# Fitting a minibinder to a grass leucine-rich repeat domain

How can a small protein grip a surface where oily side chains alternate with polar and charged ones? It must cover the oily groups while leaving the polar ones a partner or access to water. The target here is the leucine-rich repeat domain of a disease resistance R13L4/SHOC-2-like protein from the grass family, Poaceae.

Target sequence: MATMVNLFSLSIRIKQVTQEILHTHGNLHSLLDLELKSEAADDAVEMLIVCSSRFKSLKIFRLYGPIMGLIFEAGAMPQLEQLSIEIRACQGQSGLAENSDLGIHHLTSLRDLNIWINCGGAQMEEVEMLEAAITNAINLLPNKPKPQFYRENQDNMVTNEAHV

Starting binder, 78 residues: GYNKYEVQSRYIPSPDKPEWLPPVKITKEIYDDILKKLDDGEFKRVSDVRDYLKSNGIDIDFEDGPIESPDLRAYEEN

Here is the predicted structure of the unmutated complex.
Amino acid sequence: MATMVNLFSLSIRIKQVTQEILHTHGNLHSLLDLELKSEAADDAVEMLIVCSSRFKSLKIFRLYGPIMGLIFEAGAMPQLEQLSIEIRACQGQSGLAENSDLGIHHLTSLRDLNIWINCGGAQMEEVEMLEAAITNAINLLPNKPKPQFYRENQDNMVTNEAHV
Amino acid sequence: GYNKYEVQSRYIPSPDKPEWLPPVKITKEIYDDILKKLDDGEFKRVSDVRDYLKSNGIDIDFEDGPIESPDLRAYEEN
């Protein structure tokens, strides 16, 4: 750790959040607070992965706007205390089952979690499964953060046919 | 497509009512260099970023920017 305190904050407004953005900023040693705002109205084309040992000093991460999905590898954001993200509930068809909790159980320093769930195009079962997976993940964390879920765009959900 | 990059500093007269100074467009190369200099501790104040931009021919009026770290913005244009 440098003896000079030079931690800094970034707020990035970008059409689509990409793996390149995570790569460019993930090696910064003094980045304390990162806000990424995606302006895309369209679906993202790739799953975002926060790789191990990236964002070593980051304490606050906020990611807003439509994204395809997000996975935290073990050892990612080791000092992260606050996570605020917006995710689409219907992204499960493109995700891996072993990452249904987004890898949040890896965020061992996490103290505060806010999740905006965009329910558009999703079935209620998908929303409930996502919330349950995240809740189970945070129960494994040492600080036992309290999750806050905010369901949005519920008017555009899809329904299952009634079982016959 | 290339991202449009900007640098912007906040003037915070109170915690509840921040004002943003006008953004200044920069190239990706300048954006990356500012990130590196912030990260290695060469830049600690908004005035450091201002002086760097001026030395690169980008004259800005961010004289009264807050002493806190500057906010940087990246903007993708399709």
């Amino acid at each position: 750790m440098a003896t000079m305190v030079n931690l800094f904050s970034l707020s990035i407004r970008i059409k689509q959040v990409t793996q390149e953005i995570l790569h460019t900023h993930g090696n910064l040693h003094s980045l304390l607070d990162l806000e990424l705002k995606s302006e895309a109205a369209d679906d993202a084309v790739e799953m975002l992965i926060v790789c191990s040992s990236r964002f070593k000093s980051l304490k606050i991460f906020r990611l807003y706007g439509p994204i395809m999905g997000l996975i935290f590898e073990a050892g990612a954001m080791p000092q992260l205390e606050q996570l605020s993200i917006e995710i689409r509930a219907c992204q499960g068809q493109s995700g891996l089952a072993e990452n249904s909790d987004l890898g949040i159980h890896h965020l061992t320093s996490l103290r505060d979690l806010n999740i905006w769930i965009n329910c558009g195009g999703a079935q209620m079962e998908e929303v409930e499964m996502l919330e349950a997976a995240i809740t189970n993940a945070i129960n494994l964390l040492p600080n036992k953060p309290k999750p806050q879920f905010y369901r949005e765009n519920q008017d555009n959900m899809v329904t299952n046919e009634a079982h016959v | 497509g290339y991202n449009k990059y900007e640098v912007q500093s906040r003037y915070i007269p109170s915690p509840d009512k921040p004002e943003w100074l006008p953004p200044v467009k920069i190239t990706k190369e300048i954006y990356d260099d500012i990130l590196k200099k912030l990260d290695d501790g060469e830049f600690k104040r908004v005035s450091d970023v201002r002086d760097y931009l001026k030395s690169n021919g980008i004259d800005i009026d961010f004289e009264d920017g807050p002493i806190e770290s500057p906010d940087l913005r990246a903007y993708e244009e399709n």

All structures and rankings here are computed, and none has been checked by experiment. Each mutant is built on the baseline, the best design so far, and compared with it. The starting baseline has no reliably predicted placement on the target.

## Helix 1 and strand 2

What does Y31L + R73K do, changing the binder's helix 1 and strand 2 together? The mutant ranks lower. Leucine replaces an aromatic ring and lysine keeps a positive charge, but with neither design reliably placed, contacts cannot explain the result.

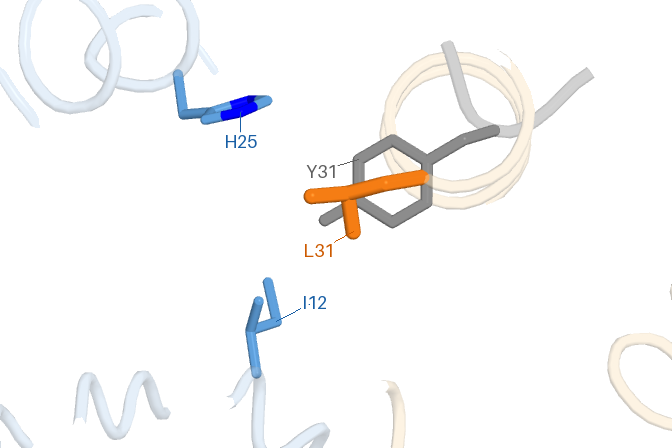
Y31L near target I12 and H25, with the old side chain gray, the new one orange and target residues blue. Throughout, dashed lines are the polar contacts of just the one model drawn; a bond that most other predictions lack is treated as absent in the text.

How does D39K + K44R + A74S fare, in helix 1, a loop and strand 2? It ranks worse. These changes reverse one charge, preserve another and add a hydroxyl, and the binder's placement stays uncertain.

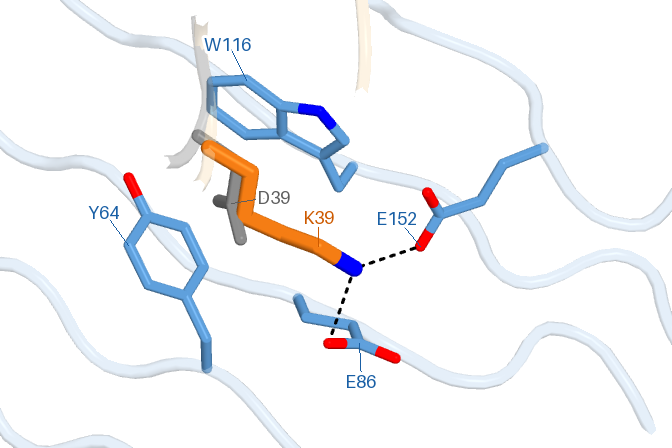
D39K with target Y64, E86, W116 and E152, the old binder overlaid on the new pose.

What about Y31G + R73F + A74S? This combination is predicted to be harmful. Glycine tends to loosen a helix, which may matter at position 31, but there is no trustworthy interface to inspect.

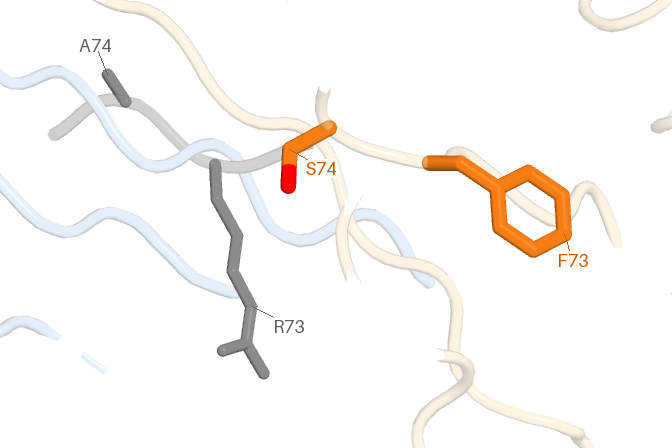
R73F and A74S, the old binder overlaid on the new pose, with no target residue near enough to draw.

What happens when P70E + Y75T puts two polar side chains on strand 2? The mutant ranks lower, again without a settled position from which to infer a cause.

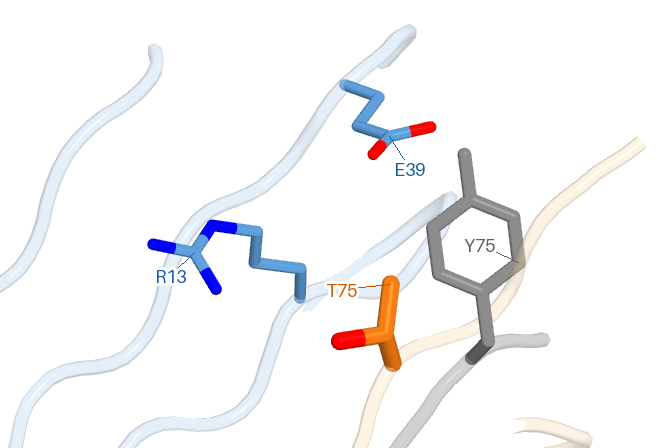
Y75T with target R13 and E39.

And Y31E + D39Q + E76D, in the same helix and strand? It ranks worse and still has no dependable placement, so the starting design remains the baseline.

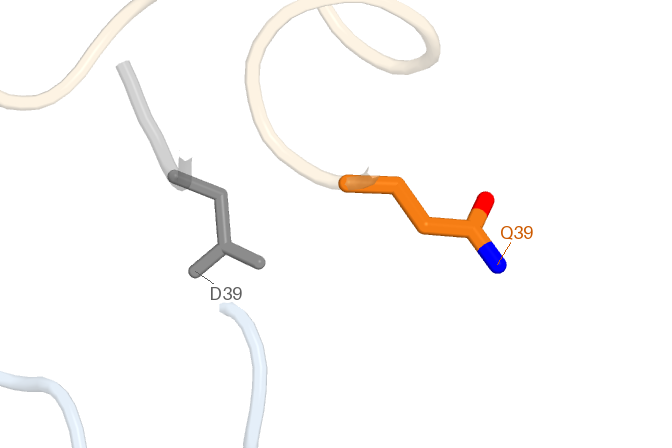
D39Q, the old binder overlaid on the new pose, with no target residue in range.

What follows from Y31F + D71K, which removes a hydroxyl from helix 1 and reverses a charge on strand 2? The modelled interaction gets much stronger, and this mutant becomes the baseline. The binder now has a defined position. Its F31 rests on target L10, a natural match of oily groups, while its K71 lies against target S9 and S11. That lysine also sits near the like-charged target R62, so it may not be ideal. Since the changes come together, neither can take the credit alone.

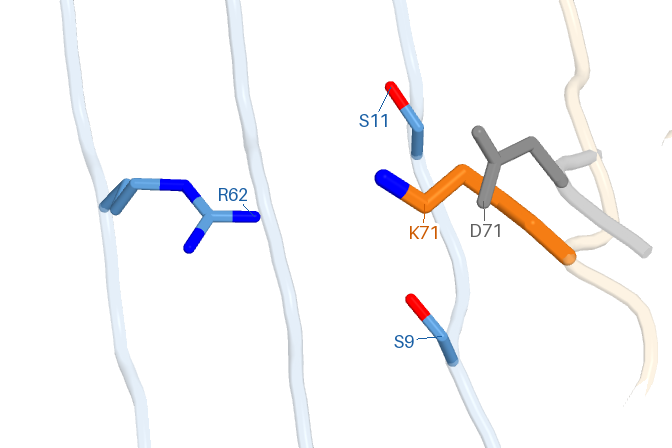
D71K with target S9, S11 and R62.

## The binder's N-terminal loop and the start of strand 2

How does Y2L + K36E + P70I compare, changing a loop, helix 1 and strand 2? It ranks better and is carried forward. Binder L2 covers target I12 and I14 as tyrosine did, though the hydrogen bond to H25 goes. Position 36 has no lasting contact before or after.

Binder P70 only grazed target S9, whereas I70 touches V5 and forms backbone hydrogen bonds with L7 and S9. Proline lacks a backbone NH, so replacing it plausibly extends the pairing between strands. Binder K44 and E68 also gain backbone bonds to target V5 and N6, while binder D39 leaves F8 and S69 loses its contact with N6 and bond to L7.

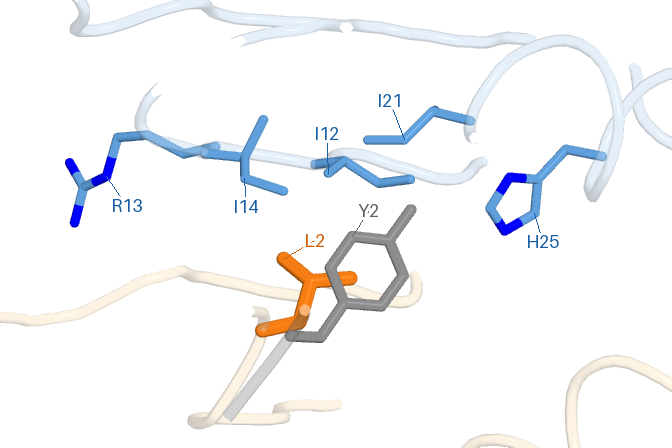
Y2L with target I12, R13, I14, I21 and H25.

## Helix 1 and the target's L28–S30 loop

What comes of D39M in helix 1 within D39M + R45T + I67Y, whose other changes lie in loops? The mutant ranks far lower. Binder D39 touches target L28 and H29, and hydrogen bonds with both H29 and S30, including their backbone. Methionine keeps only the L28 contact. Binder T45 also gives up arginine's packing on target T3 and M4, and E68 loses its bond to N6. Position 67 makes no steady contact either way.

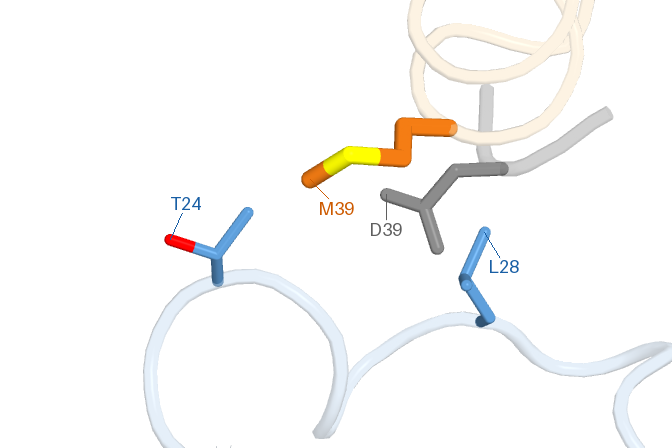
D39M with target T24 and L28, the old binder overlaid on the new pose.

How does D39I + S47Y + I70F fare? It is predicted to be severely damaging. Isoleucine likewise keeps only target L28, suggesting that an oily side chain cannot replace aspartate's hydrogen bonds. Binder Y47, in helix 2, merely brushes target A2. Binder F70 trades target V5 for F8 and loses the backbone bond to L7, so the damage may be shared.

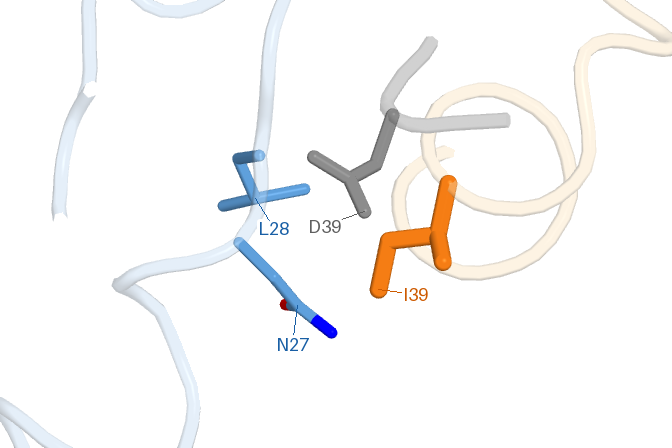
D39I with target N27 and L28, the old binder overlaid on the new pose.

What does L35A + D39N + E76N do to the helix and the end of strand 2? The modelled interaction gets much weaker, and the binder shifts. N39 retains the bonds involving the backbone of target H29 and S30, but loses the other H29 contacts. Binder L35 covered target F8 and L28, whereas alanine hardly reaches F8. Binder N76 keeps its backbone bond to target R13 but lets go of I14 and K15. With losses at all three positions, the role of aspartate's charge remains unresolved.

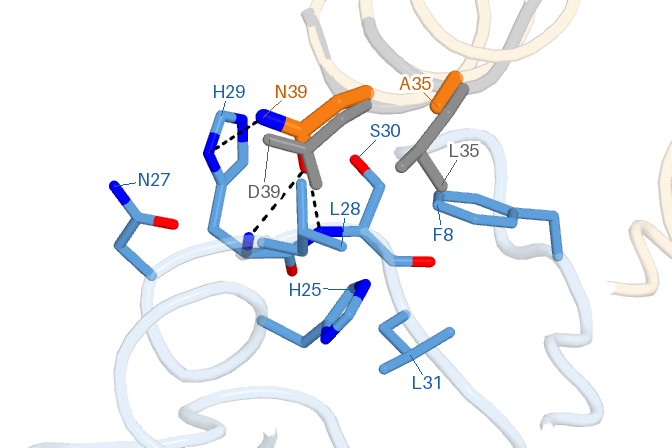
D39N and L35A with target F8, H25 and N27 through L31.

## Strand 2 and the surrounding loops

What is the effect of R45W + S69W + E76V, with two large rings in the loops? It ranks far worse. Neither tryptophan finds a steady partner, so the contacts of binder R45 with target T3 and M4, and of S69 with L7, disappear. V76 retains target R13 and I14, but its side chain cannot make glutamate's hydrogen bond to the K15 backbone.

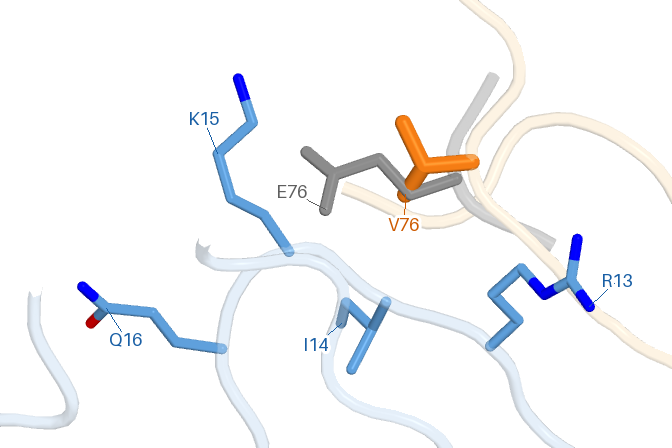
E76V with target R13, I14, K15 and Q16.

How about W20F + P66D + S69G, all in loops? These changes are predicted to be tolerated, with a ranking about the same, and the baseline stays. Position 20 has no steady target contact, P66 had only skimmed target T3, and G69 still brushes L7. Little seems to be at stake here.

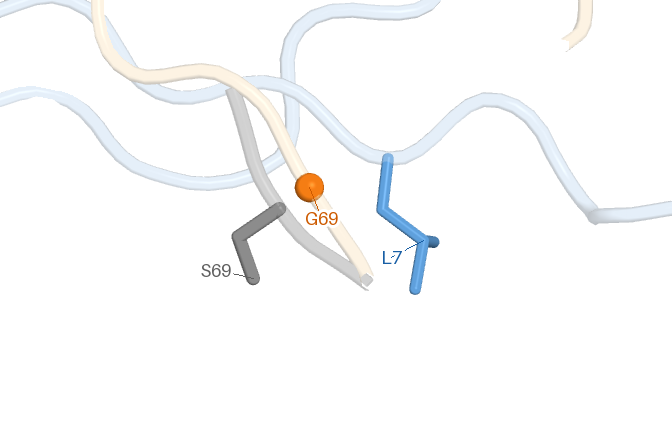
S69G with target L7.

Where does R45Q + L72E rank? It falls below the baseline. Binder Q45 loses target T3 and M4, and backbone bonds from binder K44 and E68 also vanish. E72 keeps leucine's backbone bonds to target S9 and S11, but a charge near the oily F8 and L10 may be costly.

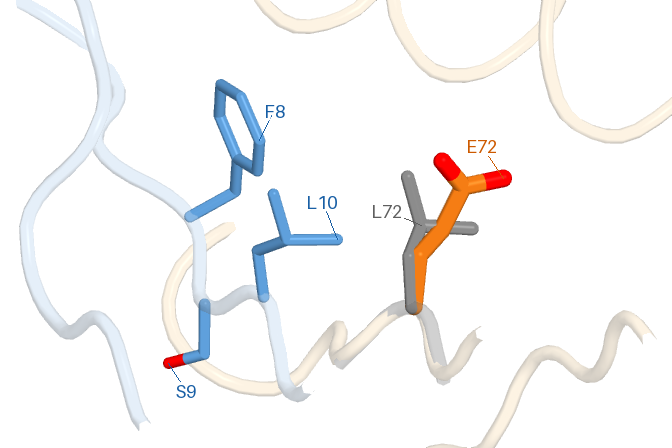
L72E with target F8, S9 and L10.

What happens with L2I + F31Y + A74G? The modelled interaction gets weaker and the pose shifts. Binder I2 holds target I12 but misses I14, which leucine reached. Y31 still contacts target L10, and G74 still pairs with S11 and R13. The added hydroxyl and glycine's flexibility could carry costs that these contacts do not reveal.

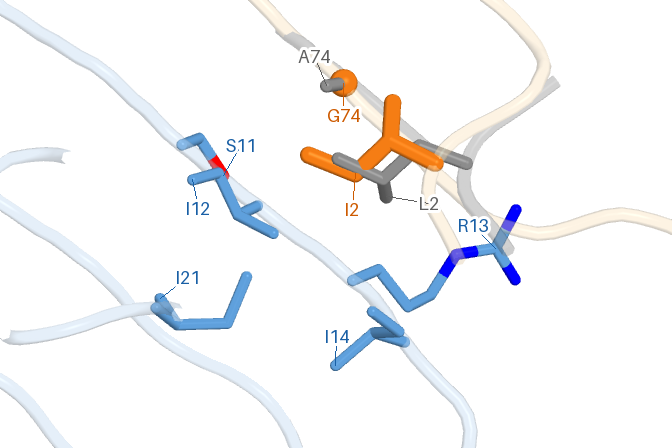
A74G and L2I with target S11 through I14 and I21.

What does I67L + E68I + S69N do to the loop leading into strand 2? The mutant ranks higher and becomes the baseline. Binder L67 reaches target N6, where isoleucine had no steady contact. I68 keeps the backbone bond to target L7, drops the one to N6 and adds oily packing against L32. This new packing may outweigh the losses: binder N69 leaves target L7, K44 and I70 leave V5, and R45 leaves T3.

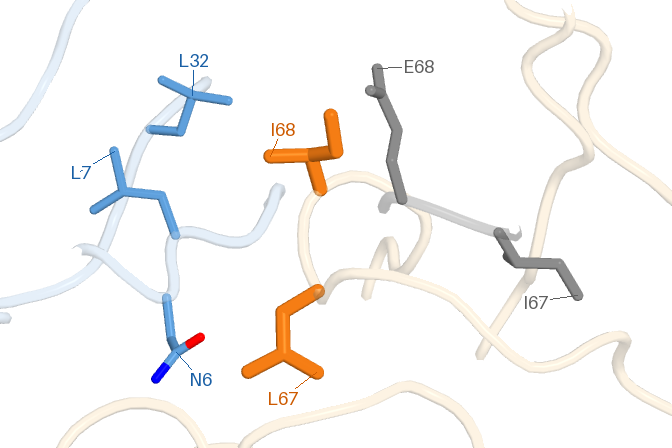
E68I and I67L with target N6, L7 and L32, the old binder overlaid on the new pose.

How does K71R + L72W + A74P, all within strand 2, compare? It ranks far lower, with a shifted pose. Binder R71 still touches target S9, and W72 keeps its backbone bonds to S9 and S11. P74 gains contact with target I12 but, lacking an NH, loses alanine's bond to S11. Binder I70 also loses its bond to S9, so disrupted strand pairing is a likely cause.

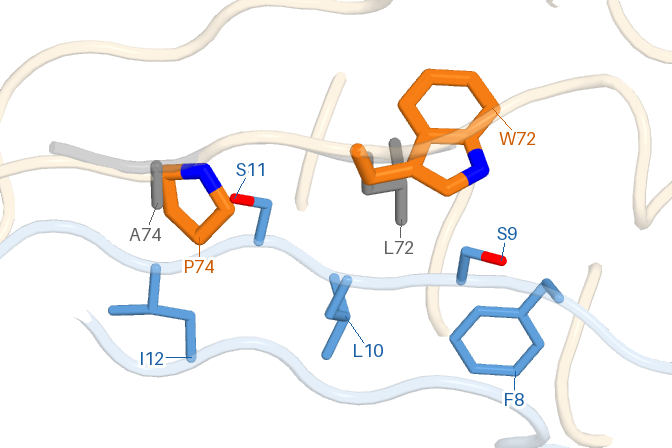
L72W and A74P with target F8 through I12.

## What this target asks of a binder

The best design carries Y2L + Y31F + K36E + I67L + E68I + S69N + P70I + D71K. It ranks far better than the start and has a confidently predicted interface.

Final binder: GLNKYEVQSRYIPSPDKPEWLPPVKITKEIFDDILEKLDDGEFKRVSDVRDYLKSNGIDIDFEDGPLINIKLRAYEEN

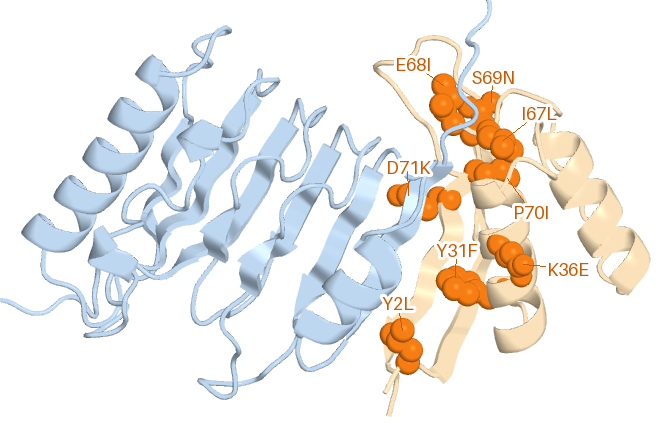
The final complex, with the target pale blue, the binder pale orange and side chains that differ from the start as orange spheres.

The predictions favor a binder that pairs with the target's strand. Binder I68, I70, L72, A74 and E76 form a ladder of backbone hydrogen bonds to target L7, S9, S11 and R13, while K71 and Y75 lie against S9 and R13.

Around that ladder, they favor oily side chains: binder L2 on target I12 and I14, F31 on L10, L35 on F8 and L28, L38 on F8, and I68 on L32, with L67 against N6. Two acidic side chains anchor the edges, binder D39 at target H29 and S30, and E76 at the K15 backbone.

They argue against proline at 70 or 74, purely oily replacements at 39 or 76, a small residue at 35 and a charge at 72. Because every mutant combines changes, these preferences for individual positions remain inferences.